Researcher: The binder covers a largely hydrophobic surface of a type IV pilus assembly PilZ protein from Eubacteriales, spanning strands, loops, a helix and the C-terminal tail.

The target sequence is MRKRTFMRVNVNWSVEMESMLDRKKVTGVKVLTFSNAGLSFRCDKEIQVGESFVIDLPFASIPISVVRRLDDRYGALFLNISLEEIELIKENLYKDDGGSILMEAISQF

The starting 77-residue minibinder is MSFTVKNPQLFIAIAMIVLMLAYEQGRKIEDVTFLVGGKKVTAREFMEIIREKRPKAYEAFRQFLEALEAAEEEDEQ

The predicted pose of the binder on its target:
Amino acid sequence: MRKRTFMRVNVNWSVEMESMLDRKKVTGVKVLTFSNAGLSFRCDKEIQVGESFVIDLPFASIPISVVRRLDDRYGALFLNISLEEIELIKENLYKDDGGSILMEAISQF
Amino acid sequence: MSFTVKNPQLFIAIAMIVLMLAYEQGRKIEDVTFLVGGKKVTAREFMEIIREKRPKAYEAFRQFLEALEAAEEEDEQ
Repeated sequence: MRKRTFMRVNVNWSVEMESMLDRKKVTGVKVLTFSNAGLSFRCDKEIQVGESFVIDLPFASIPISVVRRLDDRYGALFLNISLEEIELIKENLYKDDGGSILMEAISQF
Repeated sequence: MSFTVKNPQLFIAIAMIVLMLAYEQGRKIEDVTFLVGGKKVTAREFMEIIREKRPKAYEAFRQFLEALEAAEEEDEQ
């Protein structure tokens, strides 16, 4: 196993998100990093820690909860992908012989 | 034991997470495979399926995969 403890991929996705509380749209959101547990984004509108949104990524609409703020940059966790699911994936990856991970997609992919 | 994604809206996101976790565990990205419509495919082959079926998602996945592969290449040097 590598010594890395956390991987964040730098990205540059301009997106919108929608408040889960009042359904209002937030535009001008730029996703800066994407990781196995969440993402970070920049936004000019003031967001409070603890707020939840559905963020419309190019490949999926994902519910997130904001957990950190520094100036106009925010860190958020995925709400529909639990830490328990992440640990199950890790266990399957660790146990796989020969490095194959089988994921099944339904036909509507 | 395999992990099955039932929500097609999440399949690409979960695939990205699987690839990141495999990388964190020291596995080669080229050795990760996905079962798509009964066919076993690599991440690059999966990307071509995305290009055909979900072109708006393709650019995001390509950027992600290239960044992950670049990180893998740096580690080998």

Modeller: The structures and binding effects here are model predictions, so experiments might show something different. The binder's first helix lies across the target from F59 to L93, its first two strands pair with the target's tail around M103, its second helix meets F109, and its third reaches W13 and M7. Mutations are always in the binder, and the partners they contact are in the target.

Researcher: Do F3→W, V5→N, F34→M and Q63→L together weaken or strengthen binding?

Modeller: They weaken predicted binding greatly. In the first strand, W3 still meets I89 but loses its backbone hydrogen bond to L102, and N5 loses the one to E104. Second-strand M34 leaves M103, and third-helix L63 cannot hydrogen-bond to W13. Frayed strand pairing is a plausible cause, though no single mutation can be blamed.

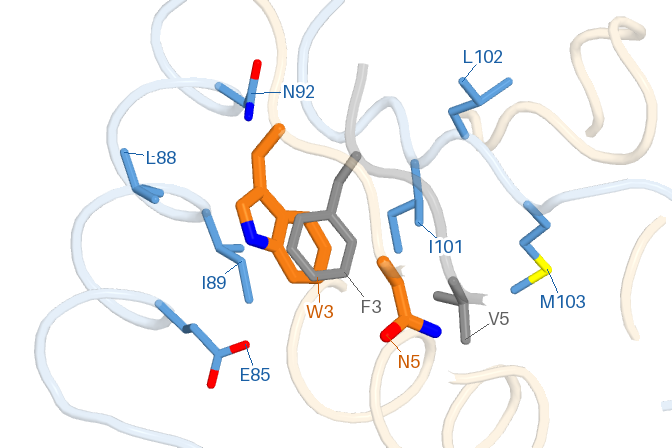
F3→W and V5→N near target I89, L102 and M103, with old side chains gray, new ones orange and target residues blue. The close-ups each come from a single predicted structure, whose polar contacts are dashed; only those that persist from model to model count as bonds in the text.

Researcher: How does F3→I alone rank against the starting design?

Modeller: About level, by prediction. Isoleucine keeps the I89 contact and the backbone bond to L102, and adds I101. This strand position apparently needs no aromatic ring. The starting design remains the current lead.

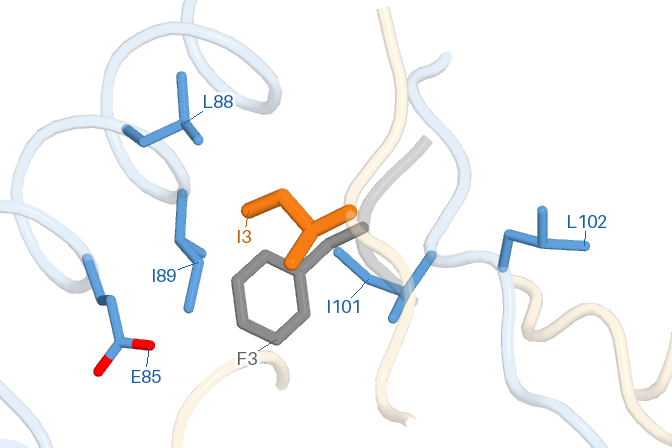
F3→I beside target I89, I101 and L102.

Researcher: Does A13→Q, in the first helix, disrupt association?

Modeller: No, it is predicted to promote association, and it becomes the current lead. Alanine touches only F59, whereas glutamine extends to I62 and hydrogen-bonds to N80. The longer side chain probably uses space that alanine leaves empty.

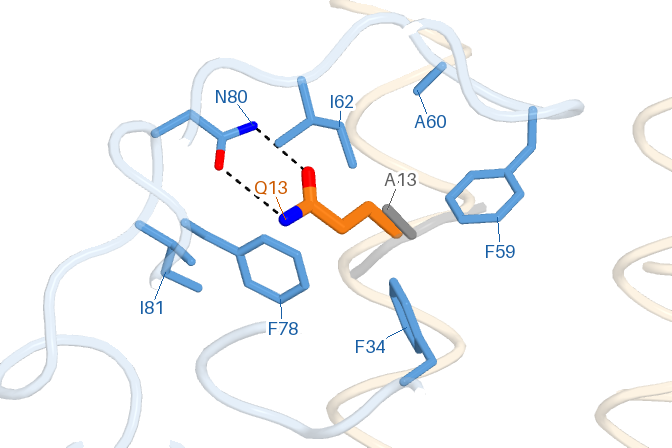
A13→Q among target F59, I62 and N80.

Researcher: Do S2→T, F34→Y, F46→Y and A60→T help or hurt?

Modeller: They hurt badly in the prediction. T2, near the N-terminus, settles against L102, binder Y34 retains M103, and third-helix T60 keeps W13 while trading P58 for F59. Second-helix Y46 loses F109. Added hydroxyls may suit these greasy surroundings poorly, but their effects cannot be separated.

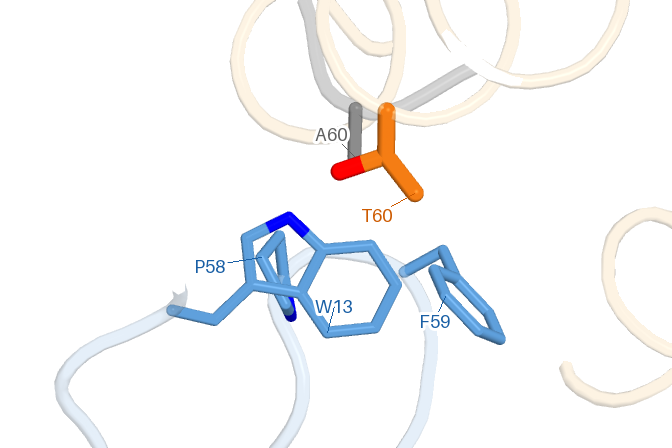
A60→T beside target W13, P58 and F59.

Researcher: Is S2→A better, worse or the same as the current lead?

Modeller: It is predicted to be about the same, so the lead stays. Serine only grazes L102, while alanine rests against it. That small contact at the binder's edge seems to matter little.

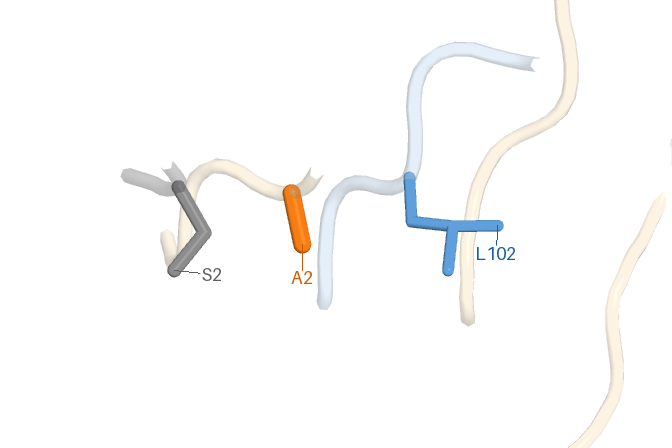
S2→A next to target L102.

Researcher: Does Q13→F weaken or strengthen binding?

Modeller: It strengthens modelled binding and gives the new current lead. The N80 hydrogen bond goes, but the ring keeps I62 and joins the target's F34, F59 and F78. Filling this aromatic pocket seems to outweigh the lost polar contact.

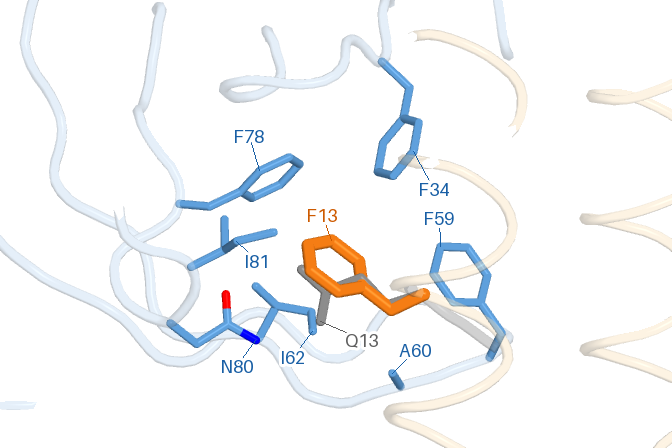
Q13→F among target F34, F59, I62 and F78.

Researcher: Where does a design with F11→Y, A22→E, L35→T and A60→L rank?

Modeller: Far below the current lead in predicted binding. In the first helix, Y11 keeps M103 but loses E104, and E22 loses L93. Second-strand T35 lets go of L102, while L60 keeps alanine's partners. Polar groups replacing hydrophobic contacts could explain the drop.

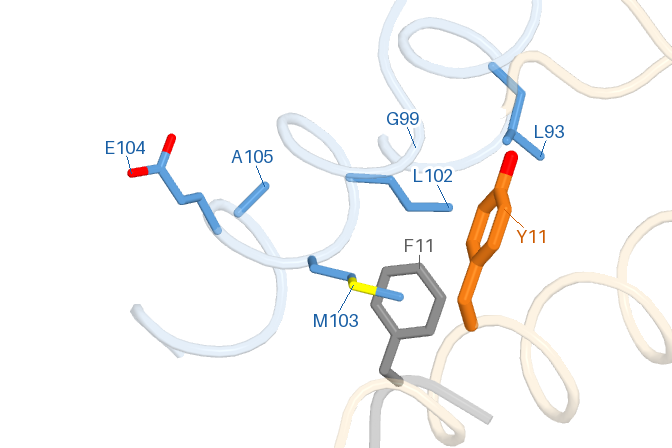
F11→Y near target M103 and E104.

Researcher: Do P8→K, F13→M, E24→Y and R27→N disrupt association?

Modeller: Yes, the predicted disruption is large. In the first helix, K8 only brushes Q108, and M13 keeps the ring's partners and adds I81. Y24 still touches M7 but lacks glutamate's hydrogen bonds to the M7 backbone and N36. In the following loop, N27 loses arginine's bonds to the L93 and D96 backbones. Those polar losses are the likeliest culprits, though none is isolated.

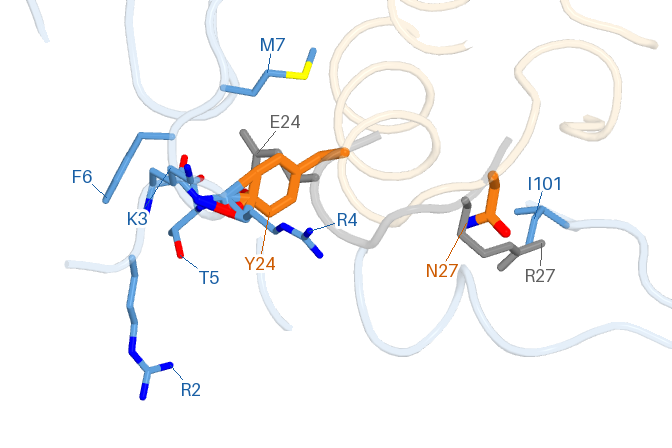
E24→Y and R27→N with target R4, F6, M7 and I101.

Researcher: Does F3→L help or hurt?

Modeller: Neither, according to the prediction, so the F13 design remains the lead. Leucine gives up I89, but its backbone bonds to E104 as well as L102. Strand pairing may matter more here than the side chain.

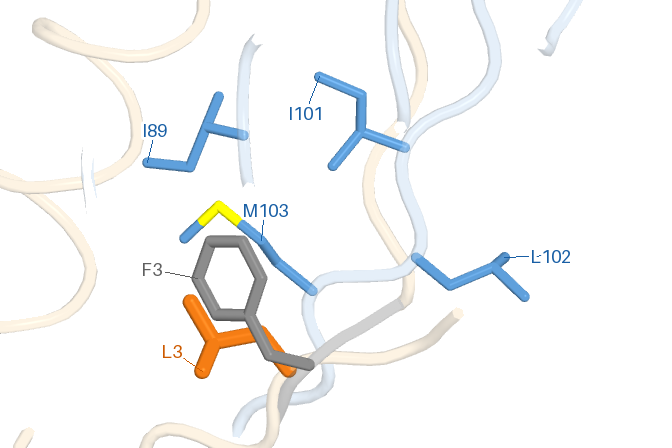
F3→L near target I89 and L102.

Researcher: Is a design with K6→R, F13→Q, L35→W and F64→L better, worse or the same?

Modeller: Better, as computed, and all four carry forward into the new current lead. Where lysine skims the tail from its loop, R6 lies against I106, and its backbone bonds to S107. W35 adds E104 to its L102 contact and forms backbone bonds with M103 and A105. Q13 regains N80, and third-helix L64 keeps the target's V9 and F34. Since glutamine alone ranks below phenylalanine at 13, the gain probably comes from the other mutations or their combination, perhaps through a firmer grip on the tail.

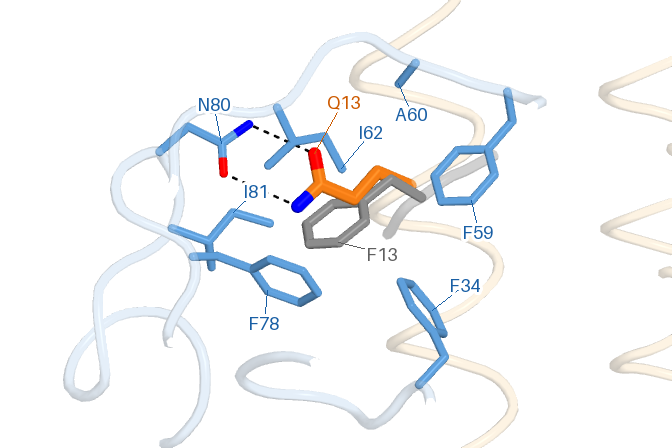
F13→Q among target F59, I62, N80 and I81.

Researcher: Does I14→A, in the first helix, weaken or strengthen binding?

Modeller: It weakens predicted binding, and the lead stays. Alanine touches I106 but loses isoleucine's contact with M103, and neighbouring Q13 slips off I81. A methyl group is probably too small to support the target's tail here.

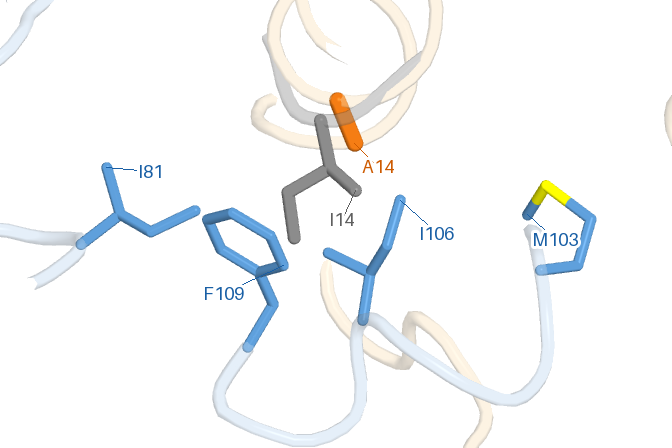
I14→A near target I81, M103 and I106.

Researcher: How does L10→R, in the same helix, rank?

Modeller: Level with the current lead in the prediction, so it is not kept. Leucine hardly reaches N80, while arginine bonds to its backbone and forms a salt bridge with E85. However, binder F3 and V5 lose their backbone bonds to E104, which may cancel the benefit.

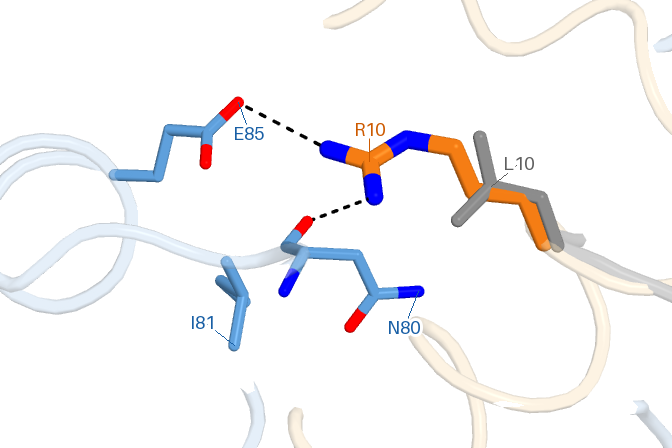
L10→R beside target N80 and E85.

Researcher: Do T4→W, A15→V, R27→Y and T33→M disrupt association?

Modeller: Yes, severely, in the prediction. First-strand W4 adds I89, second-strand M33 adds L102, and first-helix V15 loses a faint touch on M103. Y27 lies against L93 and I101 but lacks arginine's bond to the L93 backbone, and binder F3 loses I89 and E104. With gains and losses so mixed, the contacts do not clearly explain the size of the drop.

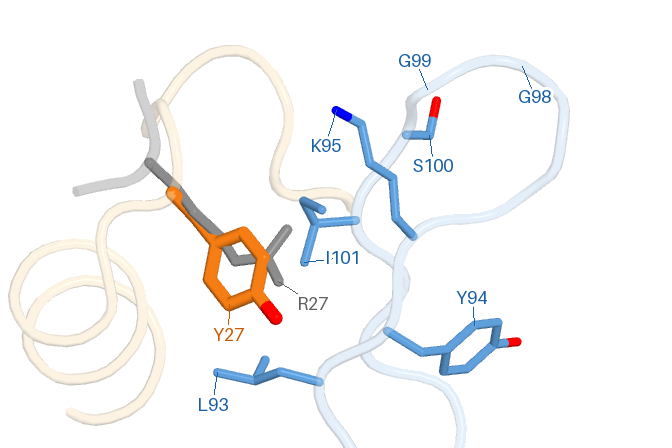
R27→Y near target L93, G99 and I101.

Researcher: On the current lead, does F3→L help or hurt?

Modeller: Again the prediction is neither, and phenylalanine stays. Leucine loses I89 while its backbone keeps E104 and adds L102, consistent with a tolerant position as long as the strands pair.

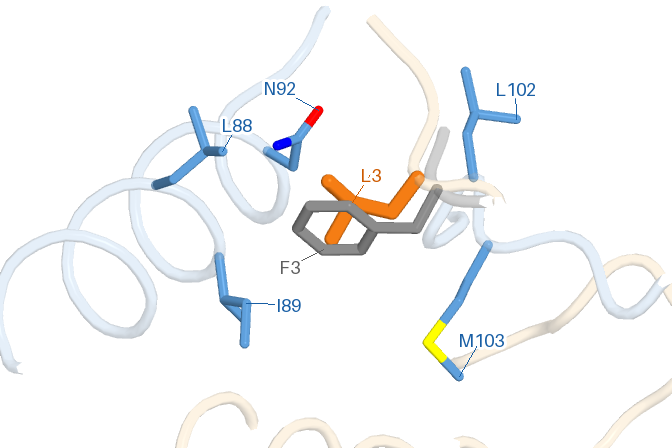
F3→L beside target I89 and L102.

Researcher: Is K40→R, in the third strand, better, worse or the same?

Modeller: The same, as modelled, so the lead is unchanged. Arginine turns a glancing contact with S100 into a hydrogen bond, but binder W35 and G37 lose their backbone bonds to A105, possibly offsetting it.

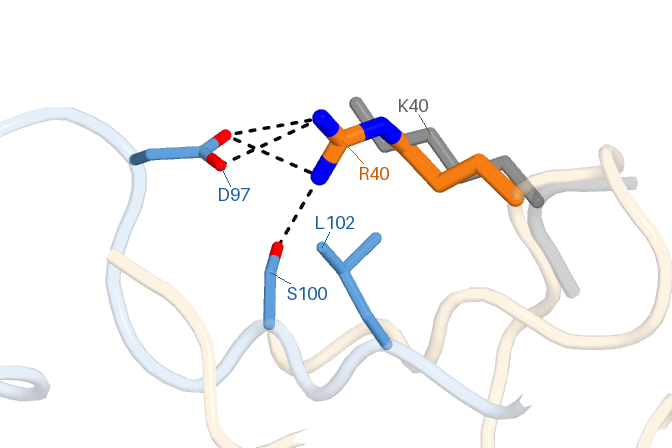
K40→R next to target S100.

Researcher: Do F3→Y, L21→V, E24→K and D31→E weaken or strengthen binding?

Modeller: They weaken predicted binding sharply. Y3 leaves I89, and loop residue E31 stays marginal, like the aspartate. In the first helix, the shorter V21 loses N36, I86 and I89. K24 loses the bonds to M7 and N36, and puts a positive charge near the target's basic N-terminus. Both helix mutations are plausible causes.

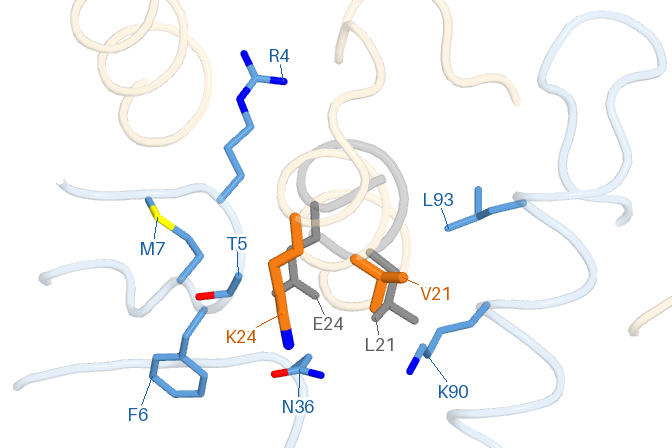
E24→K and L21→V near target F6, M7, N36 and K90.

Researcher: How does a design with L10→G, L21→Y, F46→I and R54→W rank?

Modeller: Far below the current lead, by prediction. G10 loses a faint N80 contact and may loosen the helix. Y21 keeps most of leucine's partners but loses I89. I46 no longer reaches F109, although W54, in a loop, now rests against it. The cost cannot be assigned to any one mutation.

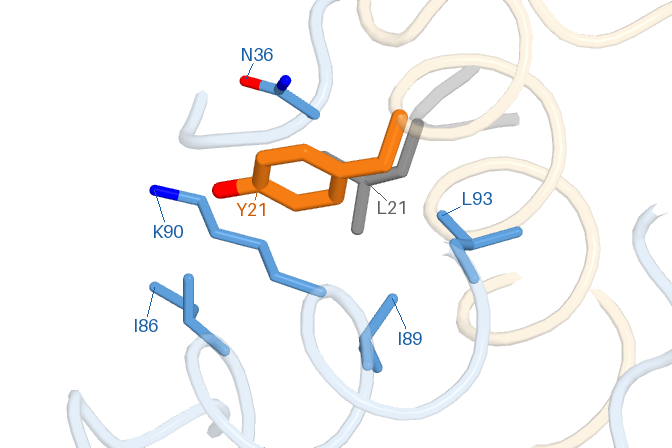
L21→Y among target N36, I86, I89 and K90.

Researcher: Do F11→Q, I12→V, L64→T and L68→H disrupt association?

Modeller: Yes, predicted binding is far worse, and the binder cannot be placed reliably, so its new contacts are unknown. In the lead, first-helix F11 and I12 cover M103, A105, F109 and F59, while third-helix L64 and L68 cover the target's V9, F34 and M7. Making these residues smaller or more polar probably erodes both hydrophobic patches.

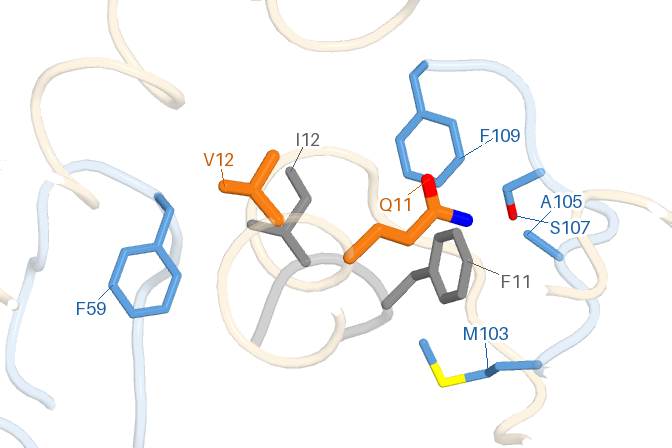
F11→Q and I12→V, laid onto the current lead's pose, near target F59, M103 and F109.

Researcher: Which design is best overall?

Modeller: The one carrying K6→R, A13→Q, L35→W and F64→L relative to the start. Its predicted binding is far better than the starting design's, and its interface is modelled with confidence.

Its sequence is MSFTVRNPQLFIQIAMIVLMLAYEQGRKIEDVTFWVGGKKVTAREFMEIIREKRPKAYEAFRQLLEALEAAEEEDEQ

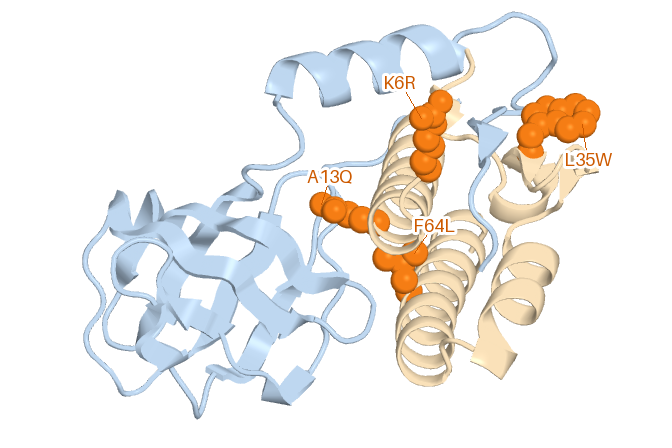
The final complex, with the target pale blue, the binder pale orange and side chains that differ from the start as orange spheres.

Researcher: What does this target want from a binder?

Modeller: The predictions favor strands that pair with the target's tail from I101 to I106, beside a hydrophobic first helix. Single mutations give the clearest lessons. Binder position 13 prefers a side chain that reaches into the pocket by F59 and I62, with phenylalanine above glutamine and glutamine above alanine. Position 14 prefers isoleucine's bulk against M103. Position 3 accepts phenylalanine, isoleucine or leucine, and new contacts from positions 2, 10 and 40 bring no clear gain.

Grouped mutations give less certain guidance. They favor R6 and W35 along the tail, taken together with L64, and keeping hydrophobic residues at binder positions 11, 12, 21, 46, 64 and 68. They also favor keeping E24 and R27, whose side chains hydrogen-bond to the target's backbone. The changes to avoid are those that shrink the hydrophobic core of the interface, add polar groups to it, remove those hydrogen bonds or loosen the strand pairing.